Designing a minibinder for a Stappiaceae extensin family protein

The site on this extensin family protein from Stappiaceae posed a problem of mixed chemistry. Its loops carried positive and negative side chains close together, alongside histidines, exposed backbone and a few hydrophobic groups. A binder had to fit that surface while repaying the cost of stripping water from its polar atoms. All structures and outcomes here were computed, so every effect on binding should be read as a prediction.

Target sequence: MTEQICNLPSVTFVQRVPIETDNGCGFENVVAVTKVGLKSGDEISFPGPVMITCEFARVVADWIRQDVLPAARNELGMDVTGLLTGPGYQCRRRDNLPDGKLSEHALGKAVDVSGFRLANGDVISVMKDWPEPETAPGKFLRAVHAAACKRFTTVLGPDADPNHEAHFHLDTGCHGKDCTYLICQ

Starting binder: QEKEIVRVNLDGEPDPEEAGIVLNYLREQGYEVKSVKDIKNNPKMKEALKKFAKEQEMDIILY

A model of the two together, with the target as the first chain:
Amino acid sequence: MTEQICNLPSVTFVQRVPIETDNGCGFENVVAVTKVGLKSGDEISFPGPVMITCEFARVVADWIRQDVLPAARNELGMDVTGLLTGPGYQCRRRDNLPDGKLSEHALGKAVDVSGFRLANGDVISVMKDWPEPETAPGKFLRAVHAAACKRFTTVLGPDADPNHEAHFHLDTGCHGKDCTYLICQ
Amino acid sequence: QEKEIVRVNLDGEPDPEEAGIVLNYLREQGYEVKSVKDIKNNPKMKEALKKFAKEQEMDIILY
């Protein structure tokens, strides 16, 4: 067991032992995140535990608190109460090839986001609302996407390819010689 | 350390994490690219990707 304790203020999570596999998937500093707390005392919930690194969880929490919430207030006039996400960790290689490069999901450095639950119970859906950029939900999605491009090294949304029509892929993988090339699609 | 290797299948549906790297660069350069299939028969796009690979010290394999 690592002695490194994950310190994520006001995030609800369970710290887990390192994930180790025979095929290279896995990572240390594993957290299973269920909620991101706000200064108001309110919480932003996920559909289930998001399994990621402690460091990646910090980037996600910052994006939610500093970008998603203000964008919701600015574009929608209300708060977000939940994100619709995938599970984070997925042990897979790119193109599903046995010798392919590991997905950033396999390293705990990625999450997929398909929607946002609002305080009134409505859901903003990436699939349904991204194509409507002139609507308040469409403007909200574009704003949080653009903000994500400043916090994550990889953002792949519906304009990236047909496989992302229904979600944003967010990761902090390295691109280029100094890990400074950013992907914002 | 080892050079980054980016592998893109031009005839299939490549992994978005790989394809996103080359598509992002081509779109930054002003190409109108709907999918990686547009690269297959476009020497200008292939030449642009060679320059990108040199700039970022990566290998880009189109197959």
């Amino acid at each position: 067991m690592t002695e490194q304790i994950c310190n994520l203020p006001s995030v609800t999570f369970v710290q887990r032992v390192p994930i180790e596999t025979d095929n290279g998937c896995g990572f240390e500093n594993v957290v299973a995140v269920t909620k991101v707390g706000l200064k108001s005392g309110d919480e932003i919930s996920f559909p289930g535990p998001v399994m990621i690194t402690c460091e990646f969880a910090r980037v996600v929490a910052d994006w939610i608190r500093q970008d998603v919430l203000p964008a919701a207030r600015n574009e929608l006039g209300m708060d977000v109460t939940g994100l619709l996400t995938g599970p984070g960790y997925q042990c897979r290689r790119r193109d599903n090839l046995p010798d392919g490069k590991l997905s950033e999901h396999a390293l705990g450095k990625a999450v997929d986001v398909s929607g946002f639950r609002l305080a009134n119970g409505d859901v903003i859906s990436v699939m349904k609302d991204w194509p409507e950029p002139e609507t308040a939900p469409g403007k909200f999605l574009r704003a949080v996407h653009a903000a994500a491009c400043k916090r994550f090294t990889t953002v792949l949304g519906p304009d990236a390819d047909p496989n992302h029509e229904a979600h944003f892929h967010l990761d902090t993988g390295c691109h280029g010689k100094d890990c400074t090339y950013l992907i914002c699609q | 350390q080892e050079k980054e290797i980016v592998r893109v299948n031009l005839d299939g549906e490549p992994d978005p994490e790989e394809a996103g790297i080359v598509l992002n660069y081509l779109r930054e350069q002003g190409y109108e690219v709907k999918s990686v299939k547009d690269i297959k028969n476009n020497p200008k796009m292939k030449e642009a990707l060679k320059k990108f690979a040199k700039e970022q010290e990566m290998d880009i394999i189109l197959y």

Below, residues numbered up to 63 belong to the binder and all higher numbers to the target. Each step altered the template, meaning the best design up to that point.

Step 1 introduced Glu4→Tyr/Tyr63→Phe, and the design ranked far lower. Glu4, in the first strand, had hydrogen-bonded to the backbone of Gly176. Tyrosine instead lay against Cys174 and His175 and bonded to both, while Gln56 lost its packing on Gly176. Position 63 only grazed Asp95 and Leu97 with either ring, so position 4 seemed the likelier cause.

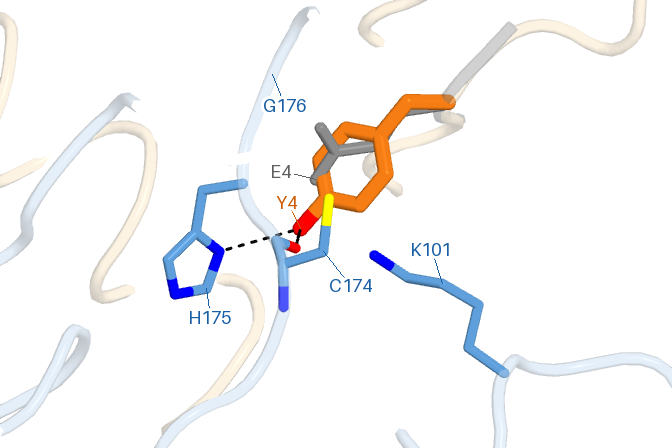
Glu4→Tyr near target Lys101, Cys174, His175 and Gly176, with the old side chain gray, the new one orange and the target's residues blue. Throughout, dashed lines are the polar contacts of just the one model drawn; a bond that most other predictions lack is treated as absent in the text.

With Ile21→Gln/Asn24→Trp, step 2 was much less likely to bind, by the model, and yielded no reliable pose. In the first helix, Ile21 had packed on His175 and Ile183, and Asn24 had hydrogen-bonded to Tyr181, Gln185 and the backbone of Leu182 and Cys184. Glutamine probably suited the hydrophobic contact poorly, and tryptophan could hardly reproduce the small amide's bonds.

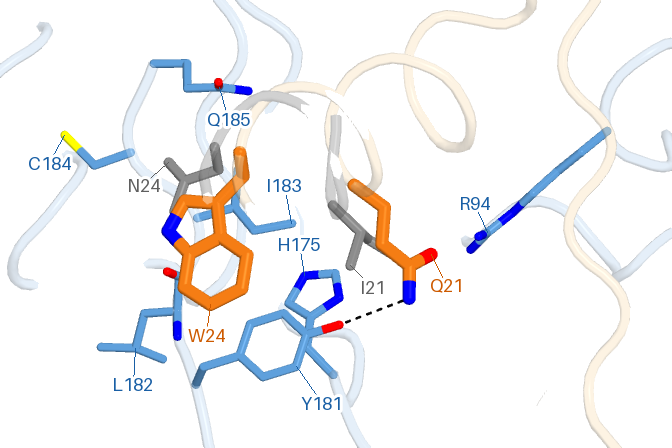
Ile21→Gln/Asn24→Trp with target His175 and Tyr181 through Gln185.

The predicted effect of Asp15→Ile in step 3 was strongly negative. Isoleucine still packed on Arg94 and Asp95, but gave up this loop residue's salt bridge to Arg92 and its hydrogen bonds with Asp95. Nearby Glu17 also lost its bonds to Arg92, Arg94 and Ser103, suggesting that the surrounding polar network had been disturbed.

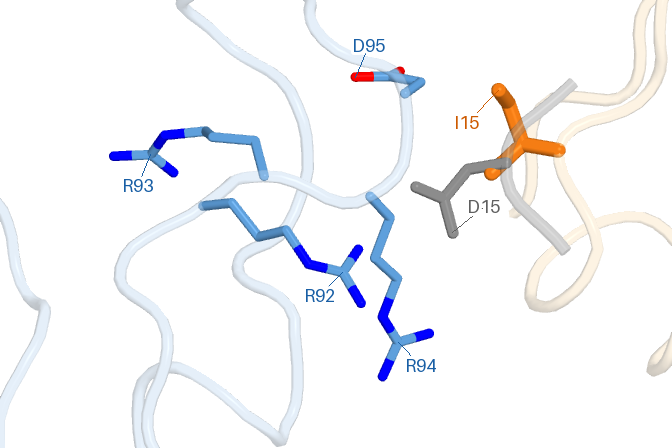
Asp15→Ile beside target Arg92 through Asp95.

Step 4, Glu18→Arg/Arg27→Lys/Glu28→Ala, came out far behind in the prediction, with no dependable placement. Glu18 had formed salt bridges with Arg94 and Lys101, so arginine there plausibly turned attraction into repulsion. Arg27's hydrogen bonds to Ala160 and Gln185 and Glu28's to Tyr181 were also at stake.

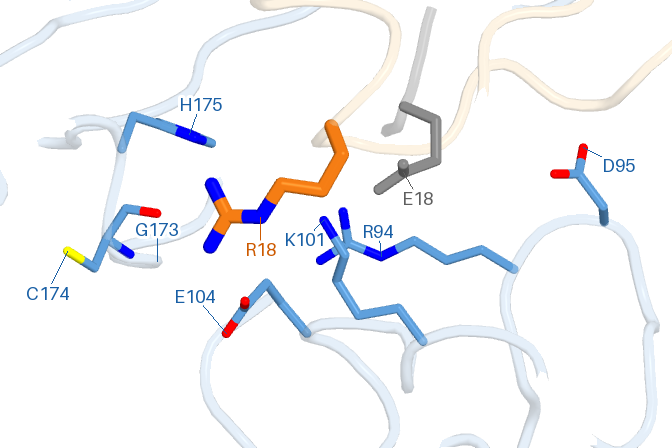
Glu18→Arg, laid onto the template's pose, near target Arg94 and Lys101.

Step 5 made Phe52→Leu/Gln56→Phe in the third helix and ranked higher, becoming the template. Leu52 continued to pack on Tyr181. Phe56 kept the backbone hydrogen bond with Lys177 and shifted its packing from Gly176 to Tyr181. Ile21 and Tyr25 gained contacts with that tyrosine as Glu28 lost its own, and Met58 settled against Gly176. A fuller hydrophobic enclosure of Tyr181 may explain the pair's benefit.

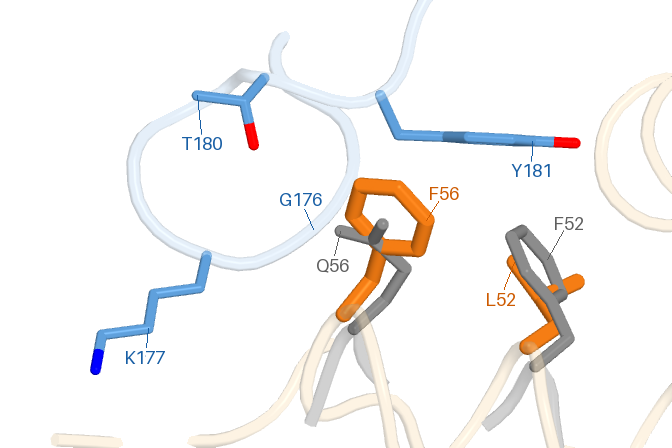
Phe52→Leu/Gln56→Phe with target Gly176, Lys177, Thr180 and Tyr181.

For Leu23→Glu/Tyr25→Leu/Phe56→Leu in step 6, the predicted effect was sharply negative, and the model could not place the binder with confidence. Leu23 had only brushed Ala160, whereas Tyr25 and Phe56 had both packed on Tyr181. Removing the two rings probably weakened that cluster, though the added charge could have contributed.

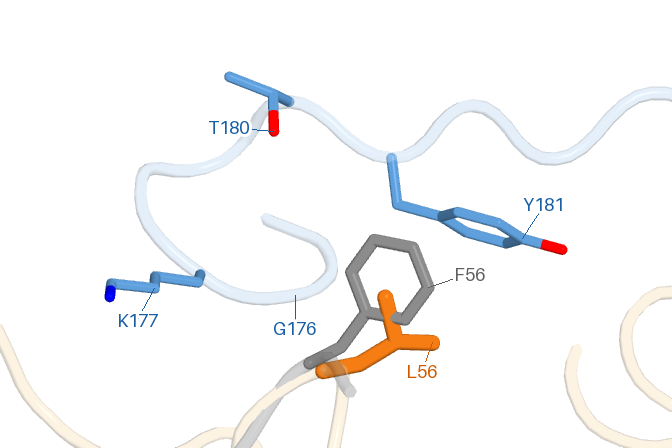
Phe56→Leu near target Lys177, Thr180 and Tyr181.

Step 7 combined Glu17→Asp/Ile21→Leu/Glu57→Val and ranked much lower, again without a trustworthy pose. It shortened the acid that reached Arg92 and Arg94, reshaped the side chain lying on His175, Tyr181 and Ile183, and removed the charge that paired loop residue 57 with Lys177. Any of these could have mattered.

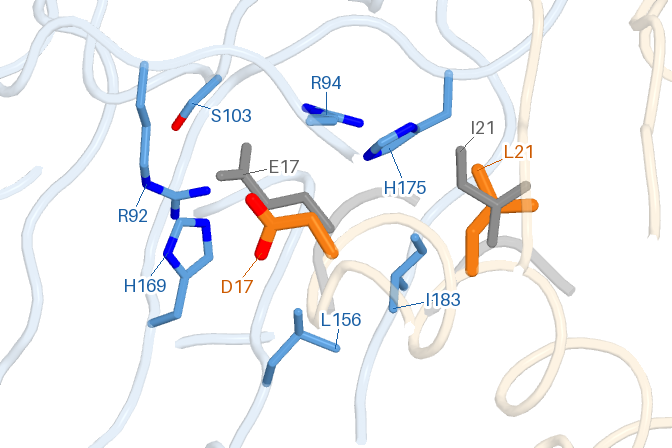
Glu17→Asp/Ile21→Leu among target Arg92, Arg94, His169, His175 and Ile183.

Glu17→Val, in step 8, was more likely to bind, by the model, and was carried forward. Glutamate had made salt bridges with Arg92 and Arg94 and hydrogen bonds to Ser103 and Glu104, but sat close to the like charge of Asp171. Valine simply packed on Thr154 and His169. Asp15 lost its bridge to Arg92, while Arg27 gained a bond to the Asp159 backbone and Ser35 met Pro162. Relief from repulsion and from burying a charge may have outweighed the lost bonds.

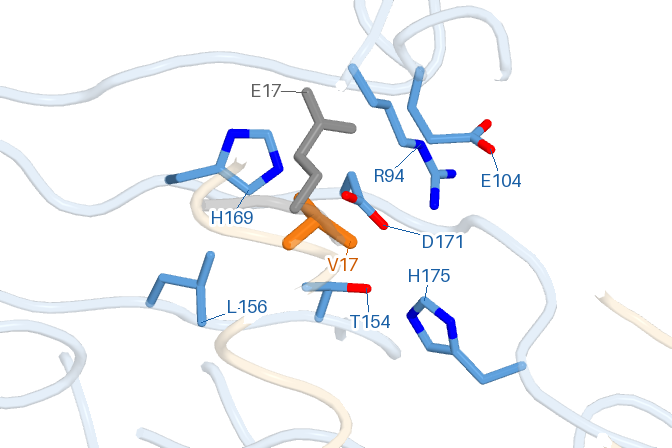
Glu17→Val with target Arg94, Thr154, His169 and Asp171.

Step 9, Leu23→Ile, ranked about level, so the template stayed. Both isomers made only glancing contact with Gln185, as suited a position at the rim. Arg27's bond to Ala160 and Ser35's packing on Pro162 disappeared at no evident cost.

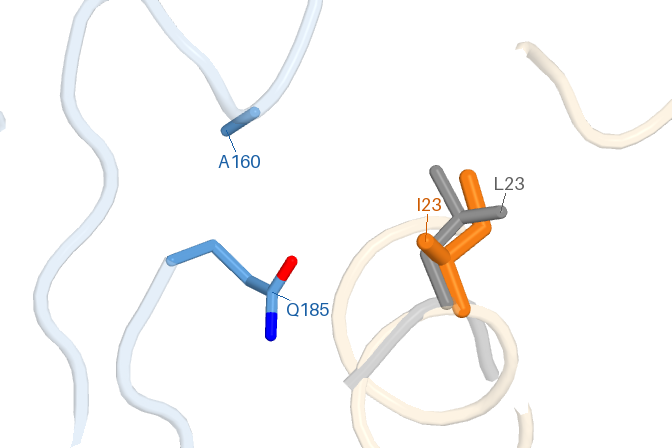
Leu23→Ile near target Ala160 and Gln185.

Glu18→Leu/Leu23→Gln/Arg27→Met left step 10 far behind in the prediction, with its pose uncertain. Leucine could not replace Glu18's salt bridges to Arg94 and Lys101, nor methionine Arg27's hydrogen bonds to Asp159, Ala160 and Gln185. These losses were more plausible causes than the substitution at peripheral Leu23.

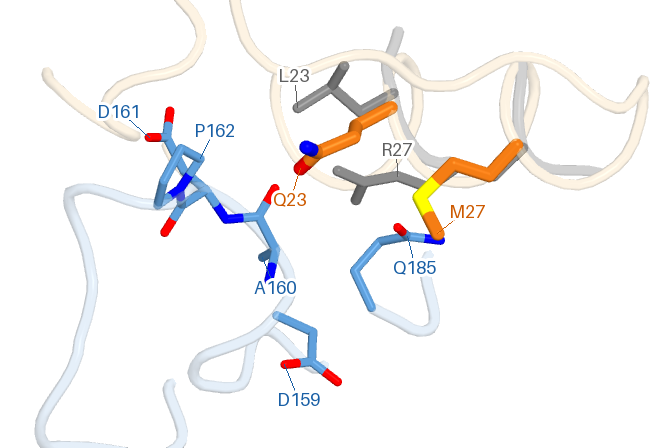
Leu23→Gln/Arg27→Met, laid onto the template's pose, near target Asp159 through Pro162 and Gln185.

In step 11, Ile5→Leu/Arg27→Gly ranked far lower and gave no convincing complex. Ile5 had bonded to Lys101 through its backbone, which leucine could in principle also do. Glycine removed Arg27's hydrogen-bonding side chain and may have loosened the helix, although its effect was not isolated.

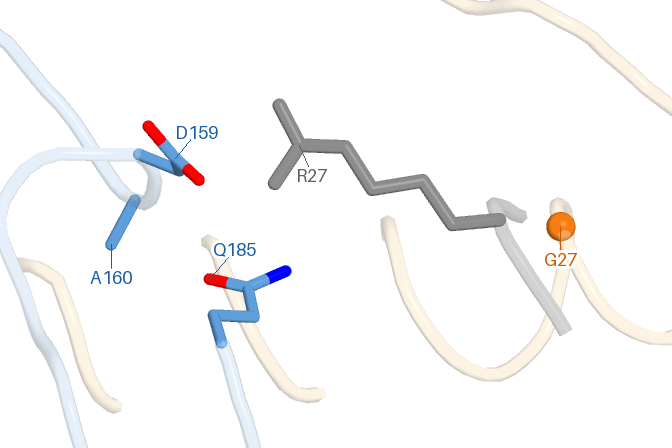
Arg27→Gly with target Asp159, Ala160 and Gln185.

Step 12, Ala19→Gly, was much less likely to bind, by the model. Alanine had scarcely reached Asp161, and glycine made no stable contact. Yet Val17 lost its packing on His169, Ile21 on His175 and Ser35 on Pro162. Since glycine favors helices less than alanine does, the cause may have been a less steady first helix.

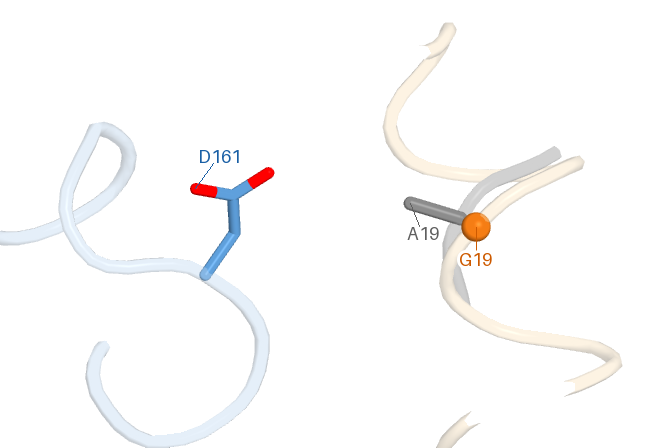
Ala19→Gly near target Asp161.

The predicted effect of Lys44→Glu in step 13 was roughly neutral, and it was not kept. Neither side chain at this third-helix position made lasting contact with the target, which presumably made the charge reversal tolerable.

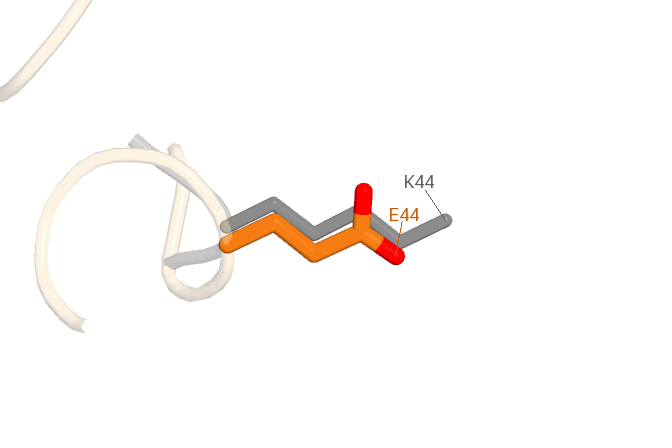
Lys44→Glu, with no target residue close enough to be drawn.

Step 14 brought Asn9→Pro/Gly20→Ala/Glu28→Gln, came out ahead in the prediction and became the template. Gly20 had only skimmed Leu156, Ile183 and Gln185, whereas alanine packed on Leu156. Position 9 stayed clear of the target, and Gln28 lightly touched Tyr181 and Leu182. The Val17–His169, Arg27–Asp159 and Ser35–Pro162 contacts were lost. An added methyl that filled space and steadied the helix was a plausible explanation, but the gain belonged to the three substitutions together.

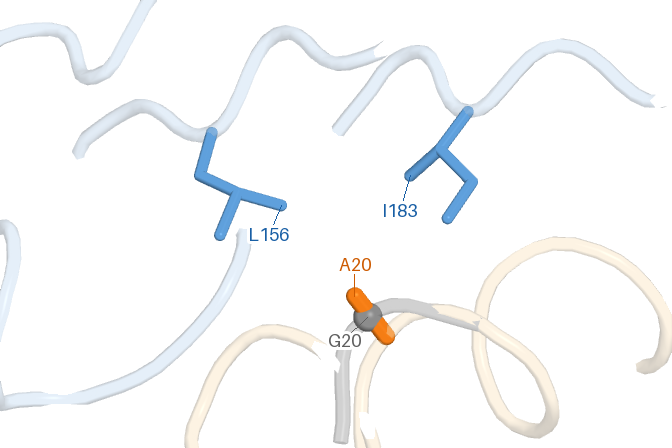
Gly20→Ala beside target Leu156 and Ile183.

Step 15, Val17→Glu/Asn24→Ile/Pro43→Lys, ranked much lower. Where valine had packed on Arg94, glutamate formed a salt bridge and also bonded to His175, but again lay near Asp171. Ile24 kept the packing on Ile183 and Gln185 and lost all of asparagine's hydrogen bonds. Position 43 remained out of contact. The Glu18–Arg94, Tyr25–Tyr181 and Arg27–Gln185 contacts also went. Both the returning charge and the missing amide probably contributed.

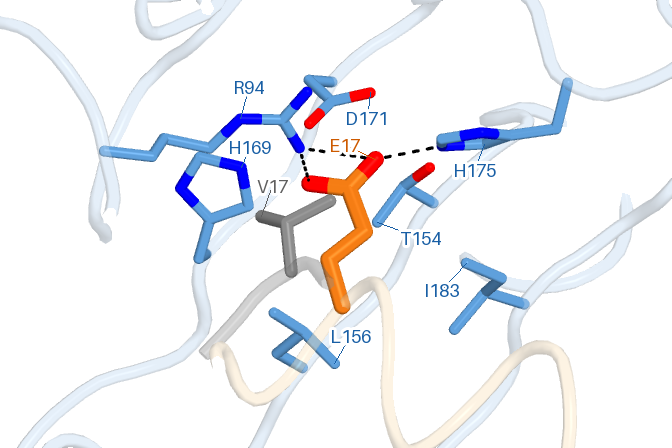
Val17→Glu with target Arg94, Thr154, Asp171, His175 and Ile183.

With Asp15→Leu/Arg27→Lys/Glu57→Thr, step 16 had a strongly negative predicted effect and no credible pose. Asp15 had by then only packed on Arg94, while Arg27 bonded to Gln185 and Glu57 paired with Lys177. Threonine could not form that salt bridge, and lysine may have been a poor stand-in for arginine, but the causes could not be separated.

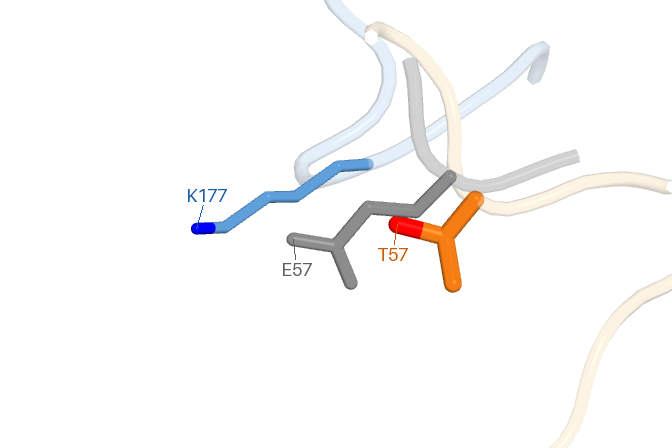
Glu57→Thr, laid onto the template's pose, beside target Lys177.

Tyr25→Met put step 17 far behind in the prediction. Methionine retained both the backbone hydrogen bond and the packing with Tyr181, so the position's own contacts did not explain the drop. Asn24 lost its bond to Cys184 and Leu52 its packing on Tyr181, while Asn24 gained packing on Tyr181 and Met58 on His175. The rigid ring may have been organizing its neighbors.

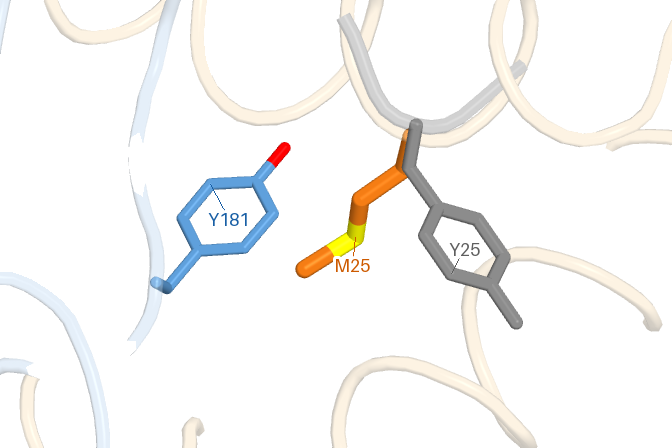
Tyr25→Met against target Tyr181.

The best design was the template from step 14, carrying Asn9→Pro/Glu17→Val/Gly20→Ala/Glu28→Gln/Phe52→Leu/Gln56→Phe. It ranked far higher than the starting binder, and its interface was predicted with confidence.

Final binder: QEKEIVRVPLDGEPDPVEAAIVLNYLRQQGYEVKSVKDIKNNPKMKEALKKLAKEFEMDIILY

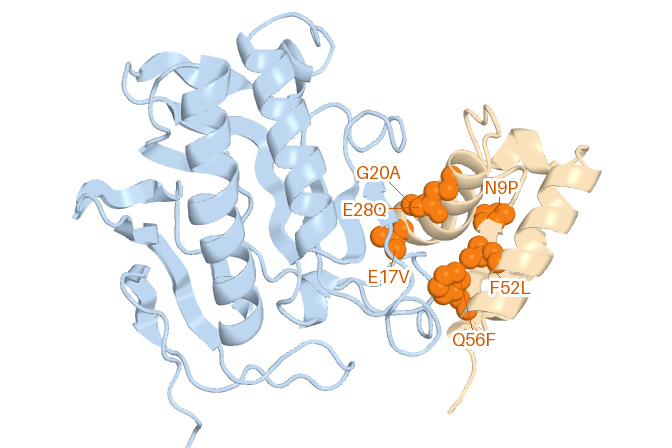
The final complex, with the target pale blue, the binder pale orange and side chains that differ from the start as orange spheres.

Overall, the predictions favored a hydrophobic cluster around the target's Tyr181, built from Ile21, Tyr25, Leu52, Phe56 and Met58, preferably with rings at 25 and 56. Next to it they favored the small amide of Asn24, bonding to Tyr181, Gln185 and the backbone between them. The first helix did best with a small nonpolar residue at 17, alanine at 19 and alanine at 20 facing Leu156. Around the edge, the preferred design kept Glu4 and Glu18 against Lys101, Glu18 and Asp15 against Arg94, Arg7 against Asp95, Glu57 against Lys177 and Arg27 against Gln185, though most of these were never tested alone.

The predictions argued against an acid at 17 near Asp171, glycine at 19, a branched hydrophobic residue at 15 and a flexible chain in place of Tyr25. Every variant that replaced Glu18, Ile21, Asn24 or Arg27 also ranked far lower, always alongside other substitutions. Isoleucine at 23 and a charge reversal at 44 made little predicted difference.